The target was a DUF4488 domain-containing protein from Pseudoalteromonas, possibly a single domain of it. The binder, a nanobody, was modelled against a site made of strands, the loops beside them and a short helix.

Target: MKCLVVSLLAFSSFSMANPLLGSWEFVEGKYAVDGGFVTAKAPELTSVKLITGTHFNYITQKNGEFHYAGGGKYVLTNQQFVETFSYGNIPSLLGKTMAFDYKIDGNLWHHSLTENGKLIEAEVWRKIK

Starting nanobody: QVQLQESGGGLVQPGGSLRLSCAASGTDISMDRMGWYRQAPGKERELVASIYLFDLTKYAESVEGRFTISRDNVKNTLYLQMNSLKPEDTAMYYCRDQDTDSWGQGTQVTVSS

The two are predicted to dock like this:
Amino acid sequence: MKCLVVSLLAFSSFSMANPLLGSWEFVEGKYAVDGGFVTAKAPELTSVKLITGTHFNYITQKNGEFHYAGGGKYVLTNQQFVETFSYGNIPSLLGKTMAFDYKIDGNLWHHSLTENGKLIEAEVWRKIK
Amino acid sequence: QVQLQESGGGLVQPGGSLRLSCAASGTDISMDRMGWYRQAPGKERELVASIYLFDLTKYAESVEGRFTISRDNVKNTLYLQMNSLKPEDTAMYYCRDQDTDSWGQGTQVTVSS
């Protein structure tokens, strides 16, 4: 009897853990504008963010009405979640790439953008089972 | 080249209304941080209202409840609905796109006392 080691599946399981995989619900957001910040909070603004191994997608409602949907591909590094928009209902986003800092704290995903040391936007998402 | 062009200013009696428009070209304002500013003679330019993602808005305390900022992403146009106007609202009103660091030329609003 010959022992043949089949390694066809060896590469699929050694990938770095992706802590963002799955479904997330919007908790709150803070966005810089002239004169300070504007804020959004569930349930006035609700959103689900769906993260697969290759794609991000979100669907957002304001006061129960559809407002925004979009998605594309992403690259995850140790420090950043880098989105490139490929589809959605805002044509000016198509082809844009945005690099966000992220931090996972338990079931919370902290998602932020800083420019020149100043906060531009910060969001909190909660994992959905 | 980004251009912002305000219109809709004029002379109005106290208690009246005006709607300002800011037509944008050279950029799509739908995802931009947009705002209205005003400057009265002898005063510094001050923020009146801001709008951003999800039509989230912020207002100066002096205009909250009377003014409404909005935008039409199809027409690429920012609006300021000004109701219950007071003499203190007399100023040159400016449109700003914070993301492109662009300003309009201004439109005069005069509220006669």

Numbering runs sequentially along each chain, without an antibody scheme. At the start, the binder's CDR1 lay against target Ile90, Ser92 and Leu93, and CDR2 covered the strands around target Tyr31. Binder Tyr37, Leu47, Ser50, Arg96 and Gln98 surrounded Asp34, on a target loop. All structures and binding outcomes here are predictions, with no experiment behind them. Each step was made from, and compared with, the best design so far, called the reference.

## Step 1: M31W+K58R

Binder Met31 rested on target Ile90 and Leu93, while binder Lys58 grazed the loop around target Gly35. Predicted affinity rose, and this design became the reference. Trp31 lay against target Tyr68 and Ile90, and Arg58 hydrogen-bonded to the backbone of target Gly35 and Phe37. Either the broad indole or the guanidinium, well suited to backbone carbonyls, could have supplied the gain.

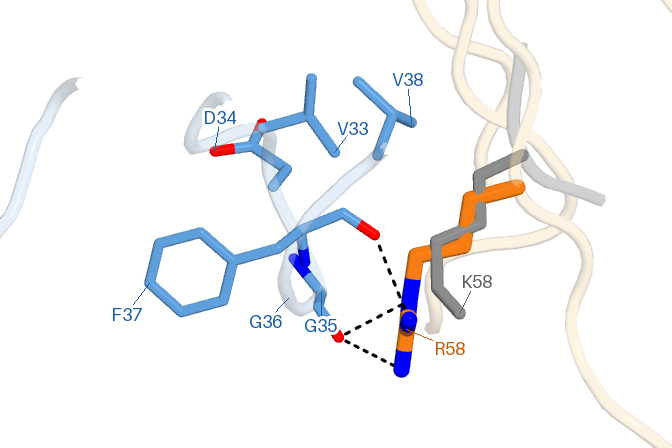
K58R beside target Gly35, Gly36 and Phe37, with the old side chain gray, the new one orange and target residues blue. Dashes in these pictures mark polar contacts in a single prediction; the description keeps to bonds found in a majority of the models.

## Step 2: W31F+Y52R+Q98R

Binder Trp31 touched target Tyr68 and Ile90, Tyr52 covered target Tyr31, Val33 and Val38, and Gln98 bonded to the target's Asp34 backbone. The variant was predicted to bind more weakly. Arg52 and Arg98 formed salt bridges with target Glu121 and Asp34 respectively, but binder Arg33 let go of target Ala32 and Val33. The new charge pairs apparently did not repay what was lost.

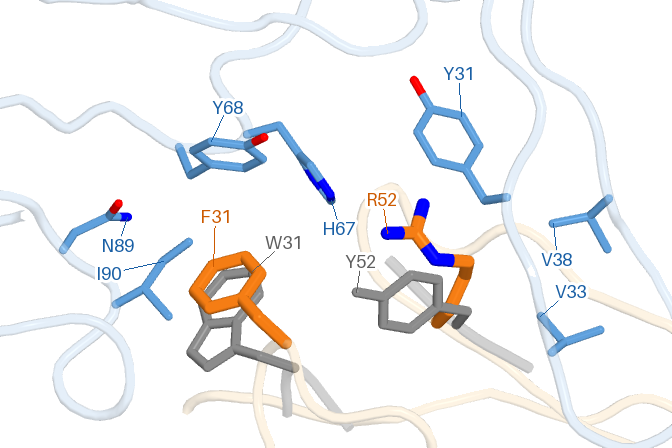
Y52R and W31F among target Tyr31, Val33, Tyr68 and Ile90.

## Step 3: T57A

In the binder's CDR2, Thr57 only brushed target Val38. The mutation was predicted to be helpful and was carried forward. Ala57 made the same marginal contact, so the contacts did not explain the gain.

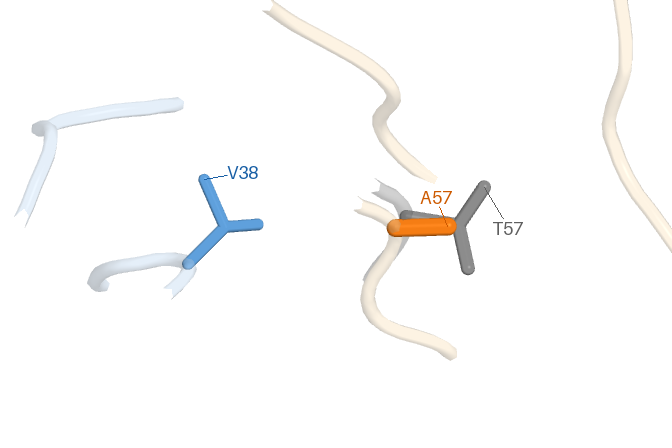
T57A next to target Val38.

## Step 4: D55V

Binder Asp55, also in CDR2, was just within reach of target Lys62. Predicted affinity fell sharply. Val55 settled against that lysine, but binder Phe54 lost its backbone hydrogen bond to it and its contacts with target Leu45 and Thr60. The β-branched valine may have distorted the loop.

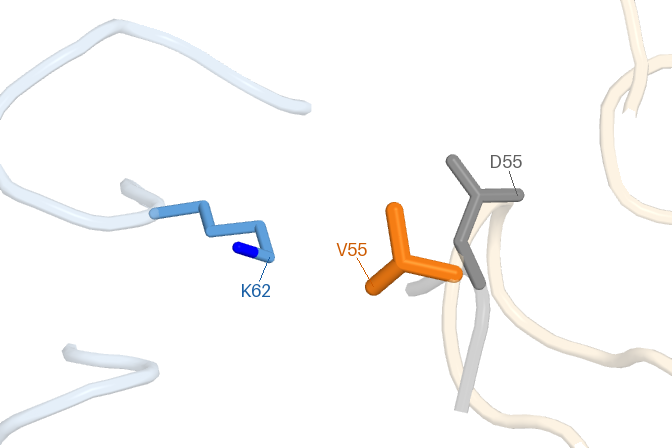
D55V next to target Lys62.

## Step 5: L53A+D55Q

Binder Leu53 had no lasting contact, and Asp55 skimmed target Lys62. The pair was predicted to be harmless but no improvement, so the reference stayed. Ala53 remained clear of the target, and Gln55 was as peripheral as the aspartate. A polar side chain without β-branching seemed tolerable at 55.

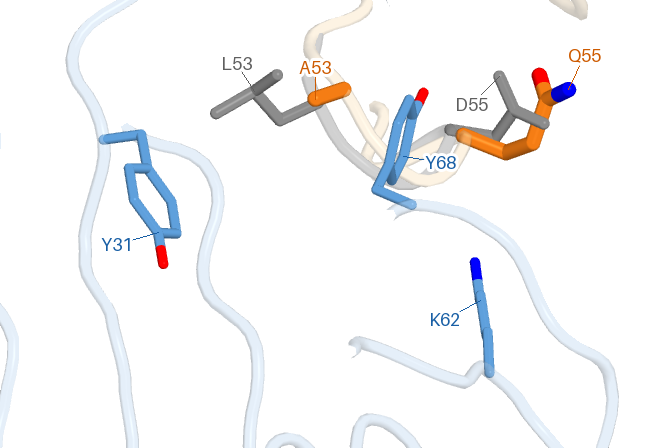
D55Q and L53A with target Tyr31, Lys62 and Tyr68.

## Step 6: Q98Y

Gln98, in the binder's CDR3, leaned on target Asp34 and hydrogen-bonded to its backbone. Tyrosine here was predicted to be very harmful. The ring still touched Asp34, but the bond was gone, as was binder Arg33's hold on target Ala32 and Val33. The slimmer amide probably fitted this polar spot better.

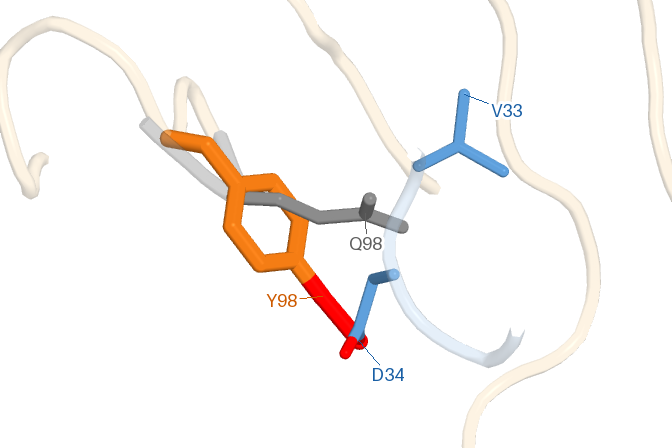
Q98Y beside target Val33 and Asp34.

## Step 7: W31F+D32L+F54W

Binder Trp31 sat on target Tyr68 and Ile90, Asp32 had no stable partner, and Phe54 contacted target Tyr31, Leu45, Thr60, Lys62, His67 and Tyr68. Predicted affinity hardly moved, and the reference was retained. Phe31 kept the same partners, Leu32 found none, and Trp54 lost only target Tyr31. Exchanging aromatics seemed to preserve the packing, though opposing effects could have cancelled.

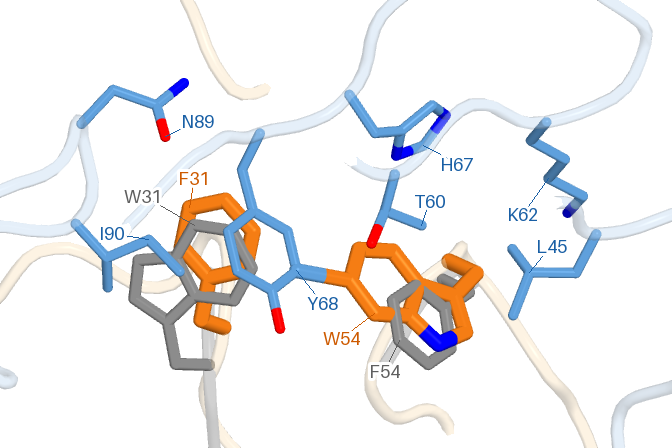
F54W and W31F among target Leu45, His67, Tyr68 and Ile90.

## Step 8: D55R+L56Y+Q98R

Binder Asp55 grazed target Lys62, Leu56 nestled among target Tyr31, Val38, Thr39 and Ala40, and Gln98 held target Asp34. This variant was predicted to bind far more weakly. It could not be placed reliably on the target, leaving no contacts to interpret. Crowding by the larger side chains was one possible cause.

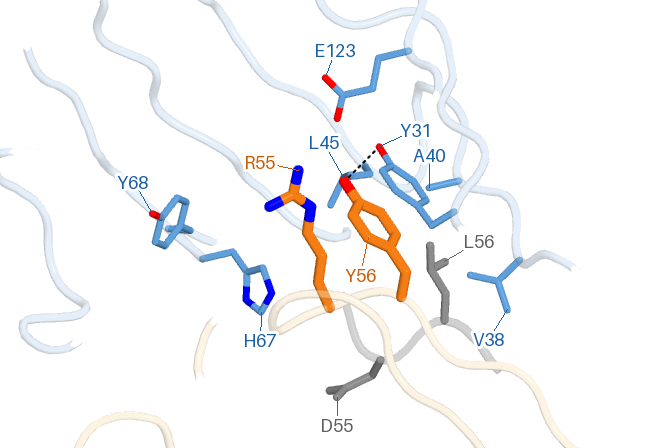
L56Y and D55R with target Tyr31, Val38, Ala40 and His67.

## Step 9: Y52F

The binder's Tyr52 lay across target Tyr31 and Val33. Removing its hydroxyl was predicted to be harmless, and the reference kept tyrosine. Phe52 made the same contacts, suggesting that the ring did most of the work.

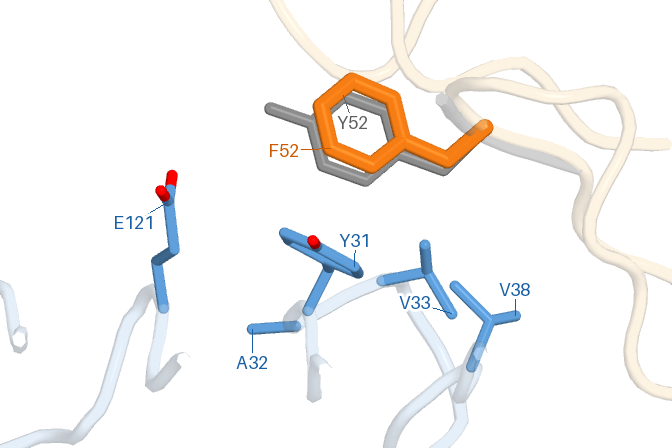
Y52F near target Tyr31, Val33 and Glu121.

## Step 10: Y52M

The same binder ring, over target Tyr31 and Val33, was next exchanged for a flexible chain. Predicted affinity fell steeply. Met52 reached those residues and target Val38, yet binder Arg33 lost its bond to target Ala32, and binder Leu56 left target Thr39. Hydrophobicity alone seemed insufficient; a flat ring may have kept its neighbours in position.

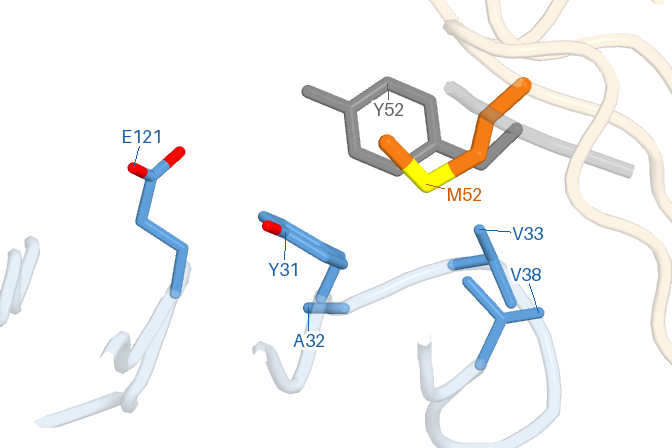
Y52M near target Tyr31, Val33 and Val38.

## Step 11: Y52L+F54W+L56M

Binder Tyr52, Phe54 and Leu56 formed the hydrophobic face of CDR2, and all touched target Tyr31. Replacing them together was predicted to be severely harmful. No dependable binding arrangement emerged. Loss of the ring at 52 was a plausible culprit, given step 10, but was not isolated here.

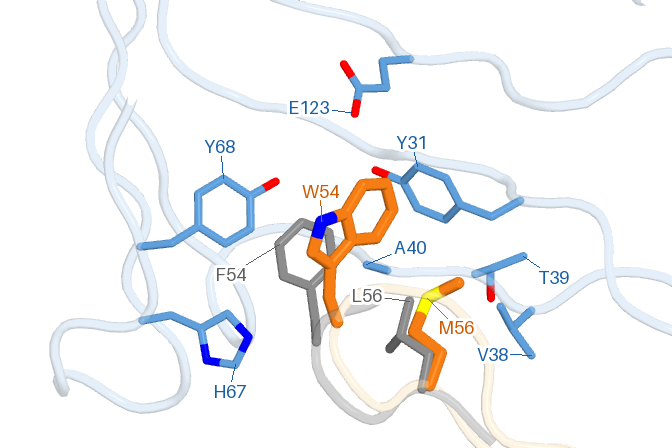
F54W and L56M, overlaid on the reference's pose, with target Tyr31, Val38 and His67.

## Step 12: R33F+R58M

Both binder arginines bonded to target backbone, Arg33 at Ala32 and Arg58 at Gly35 and Phe37. A large fall in predicted affinity followed, and the nanobody's position became uncertain. Neither new side chain can donate a hydrogen bond, which probably mattered against this exposed backbone.

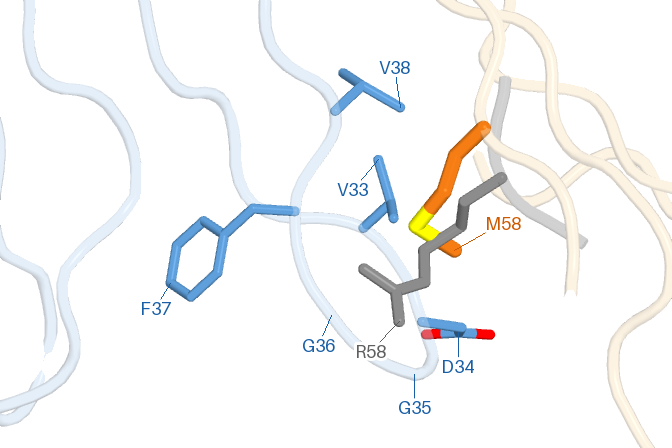
R58M along target Val33 to Val38.

## Step 13: D32L+L53G+F54W

Binder Asp32 and Leu53 lacked steady partners, while Phe54 touched target Tyr31, Leu45, Thr60, Lys62, His67 and Tyr68. The variant was predicted to bind far more tightly and became the reference.

Trp54 kept target His67 and Tyr68 but shifted onto Asn89 and Ile90, and binder Asp28 engaged target Pro91 and Ser92. Leu32 merely brushed that serine, and Gly53 made no lasting contact. D32L and F54W had brought no net gain alongside W31F in step 7, so context mattered. Glycine may have freed the loop to reposition the indole, and retaining binder Trp31 may also have helped.

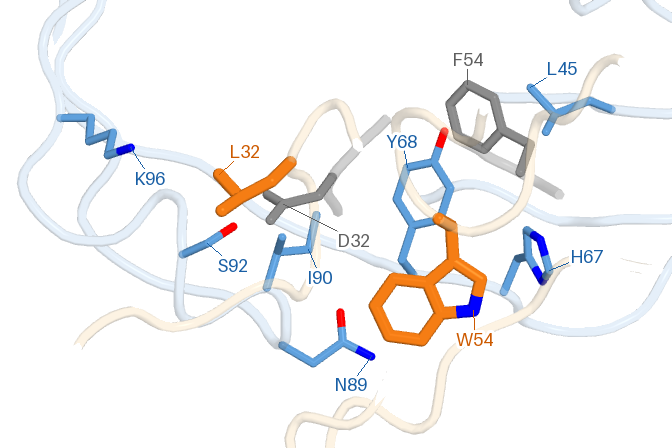
F54W and D32L among target His67, Tyr68, Asn89, Ile90 and Ser92.

## Step 14: S30V+W54R

Binder Ser30, in CDR1, hydrogen-bonded to the side chain and backbone of target Ser92, and Trp54 spanned target His67, Tyr68, Asn89 and Ile90. Predicted affinity fell a long way. Val30 touched target Ile90 but made no such bonds, and Arg54 kept only target His67. Either the missing hydroxyl or the reduced packing could have been responsible.

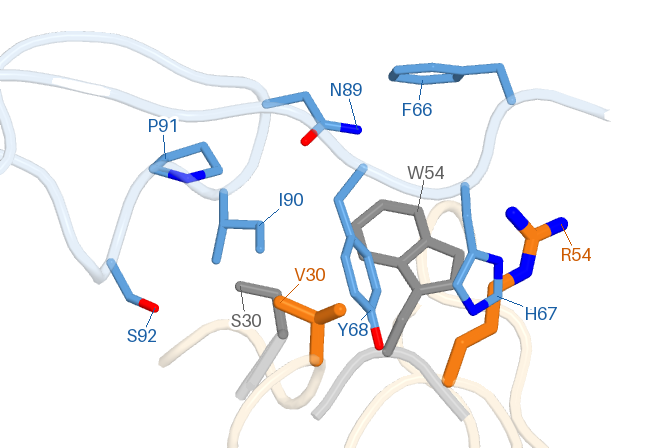
W54R and S30V with target His67, Tyr68, Ile90 and Ser92.

## Step 15: S50R

The binder's small Ser50 sat against target Val33 and bonded to the Asp34 backbone. With arginine there, the design was predicted to bind much more weakly. No trustworthy complex was obtained, most likely because so long a side chain had no room beside the target loop.

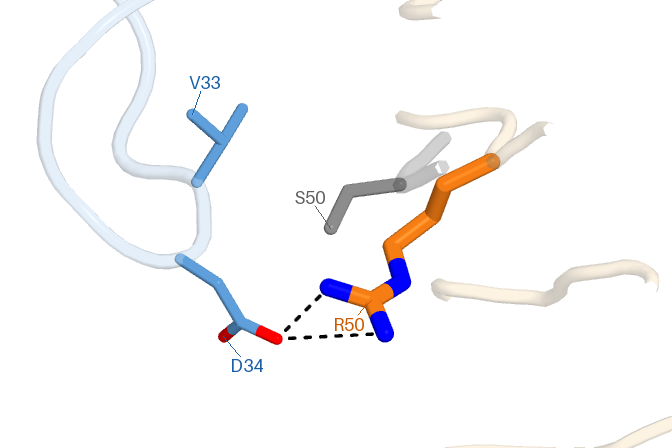
S50R beside target Val33 and Asp34.

## Step 16: A57L+R58I+Q98K

Binder Ala57 skimmed target Val38, while Arg58 and Gln98 bonded to the target backbone between Asp34 and Phe37. The combination was predicted to be very harmful, and its placement was unresolved. Isoleucine could not replace arginine's hydrogen bonds, a possible cause, although the other mutations may have contributed.

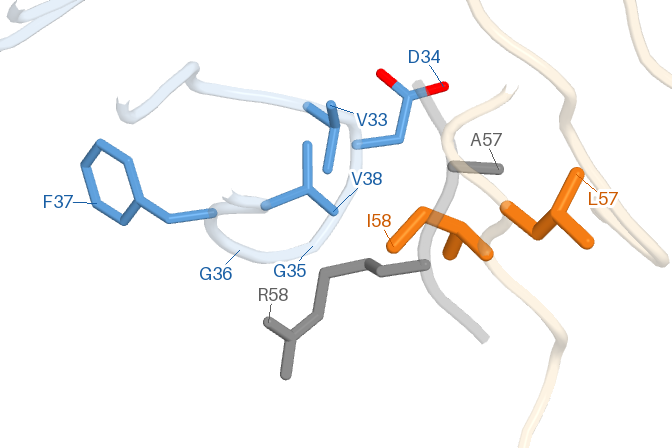
R58I and A57L along target Val33 to Val38.

## Step 17: R33A

Arg33, in the binder's CDR1, hydrogen-bonded to the backbone of target Ala32. On its truncation, predicted affinity fell heavily. Ala33 had no stable contact, and the binder's aromatics rearranged: despite some new contacts, Trp31, Tyr52 and Trp54 lost target Tyr68, Val38 and His67 respectively. The arginine seemed to help keep the wider interface in register.

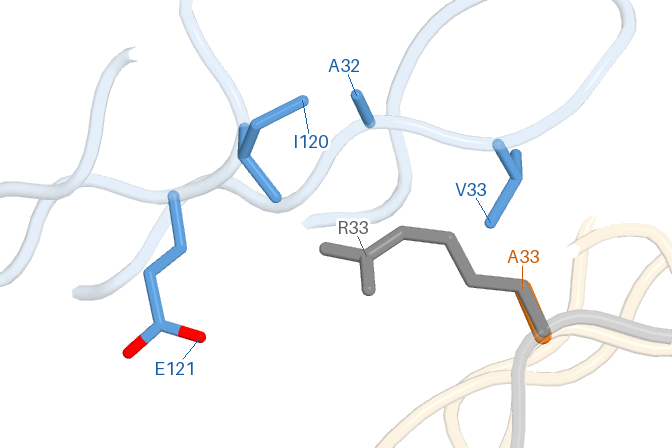
R33A with target Ala32, Val33, Ile120 and Glu121.

## Step 18: W31M

Binder Trp31 covered target Tyr68, Ile90 and Leu93, and its backbone bonded to target Ser92. Restoring the original methionine was predicted to be harmful. Met31 kept only Ile90 and Leu93, and binder Ser30 lost its bonds to Ser92. The indole probably both reached farther and steadied CDR1 against the target helix.

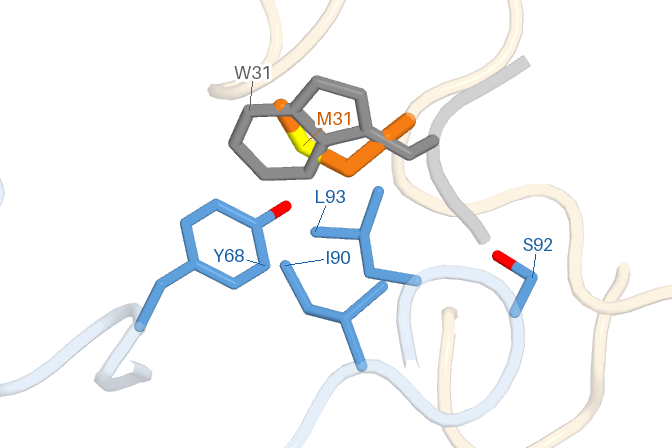
W31M among target Tyr68, Ile90, Ser92 and Leu93.

## The final design

The best design came from step 13 and carried M31W+D32L+L53G+F54W+T57A+K58R. It was predicted to bind far more tightly than the start, with a confidently modelled interface.

Final nanobody: QVQLQESGGGLVQPGGSLRLSCAASGTDISWLRMGWYRQAPGKERELVASIYGWDLARYAESVEGRFTISRDNVKNTLYLQMNSLKPEDTAMYYCRDQDTDSWGQGTQVTVSS

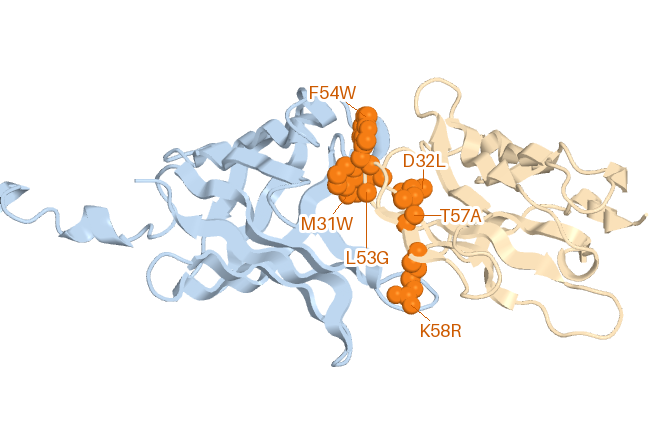
The whole final complex, with the target pale blue, the binder pale orange and side chains that differ from the start as orange spheres.

## What this target wants

The predictions favored a polar grip on the target loop around Asp34. Binder Arg33, Ser50, Arg58 and Gln98 hydrogen-bonded to the backbone in and beside it, while binder Tyr37 and Arg96, never varied, held the carboxylate. Single mutations supported keeping arginine at 33, a small serine at 50 and glutamine at 98; position 58 was only changed alongside others.

Elsewhere they favored aromatic packing: binder Trp31 and Trp54 over target Tyr68 and Ile90, and tyrosine or phenylalanine at binder 52, beside Leu56, over target Tyr31. Trp54 was part of a predicted gain only in company with Trp31, Leu32 and Gly53, so that set is best kept together, along with Ala57. The rim stayed polar, with binder Asp28 and Ser30 bonding to target Ser92, and binder Asp55 pairing with target Lys62.

The predictions argued against valine at binder 55, a non-aromatic residue at 52, bulky side chains at 50 or 98, and giving up hydrogen bonds to the target backbone, even in exchange for new salt bridges.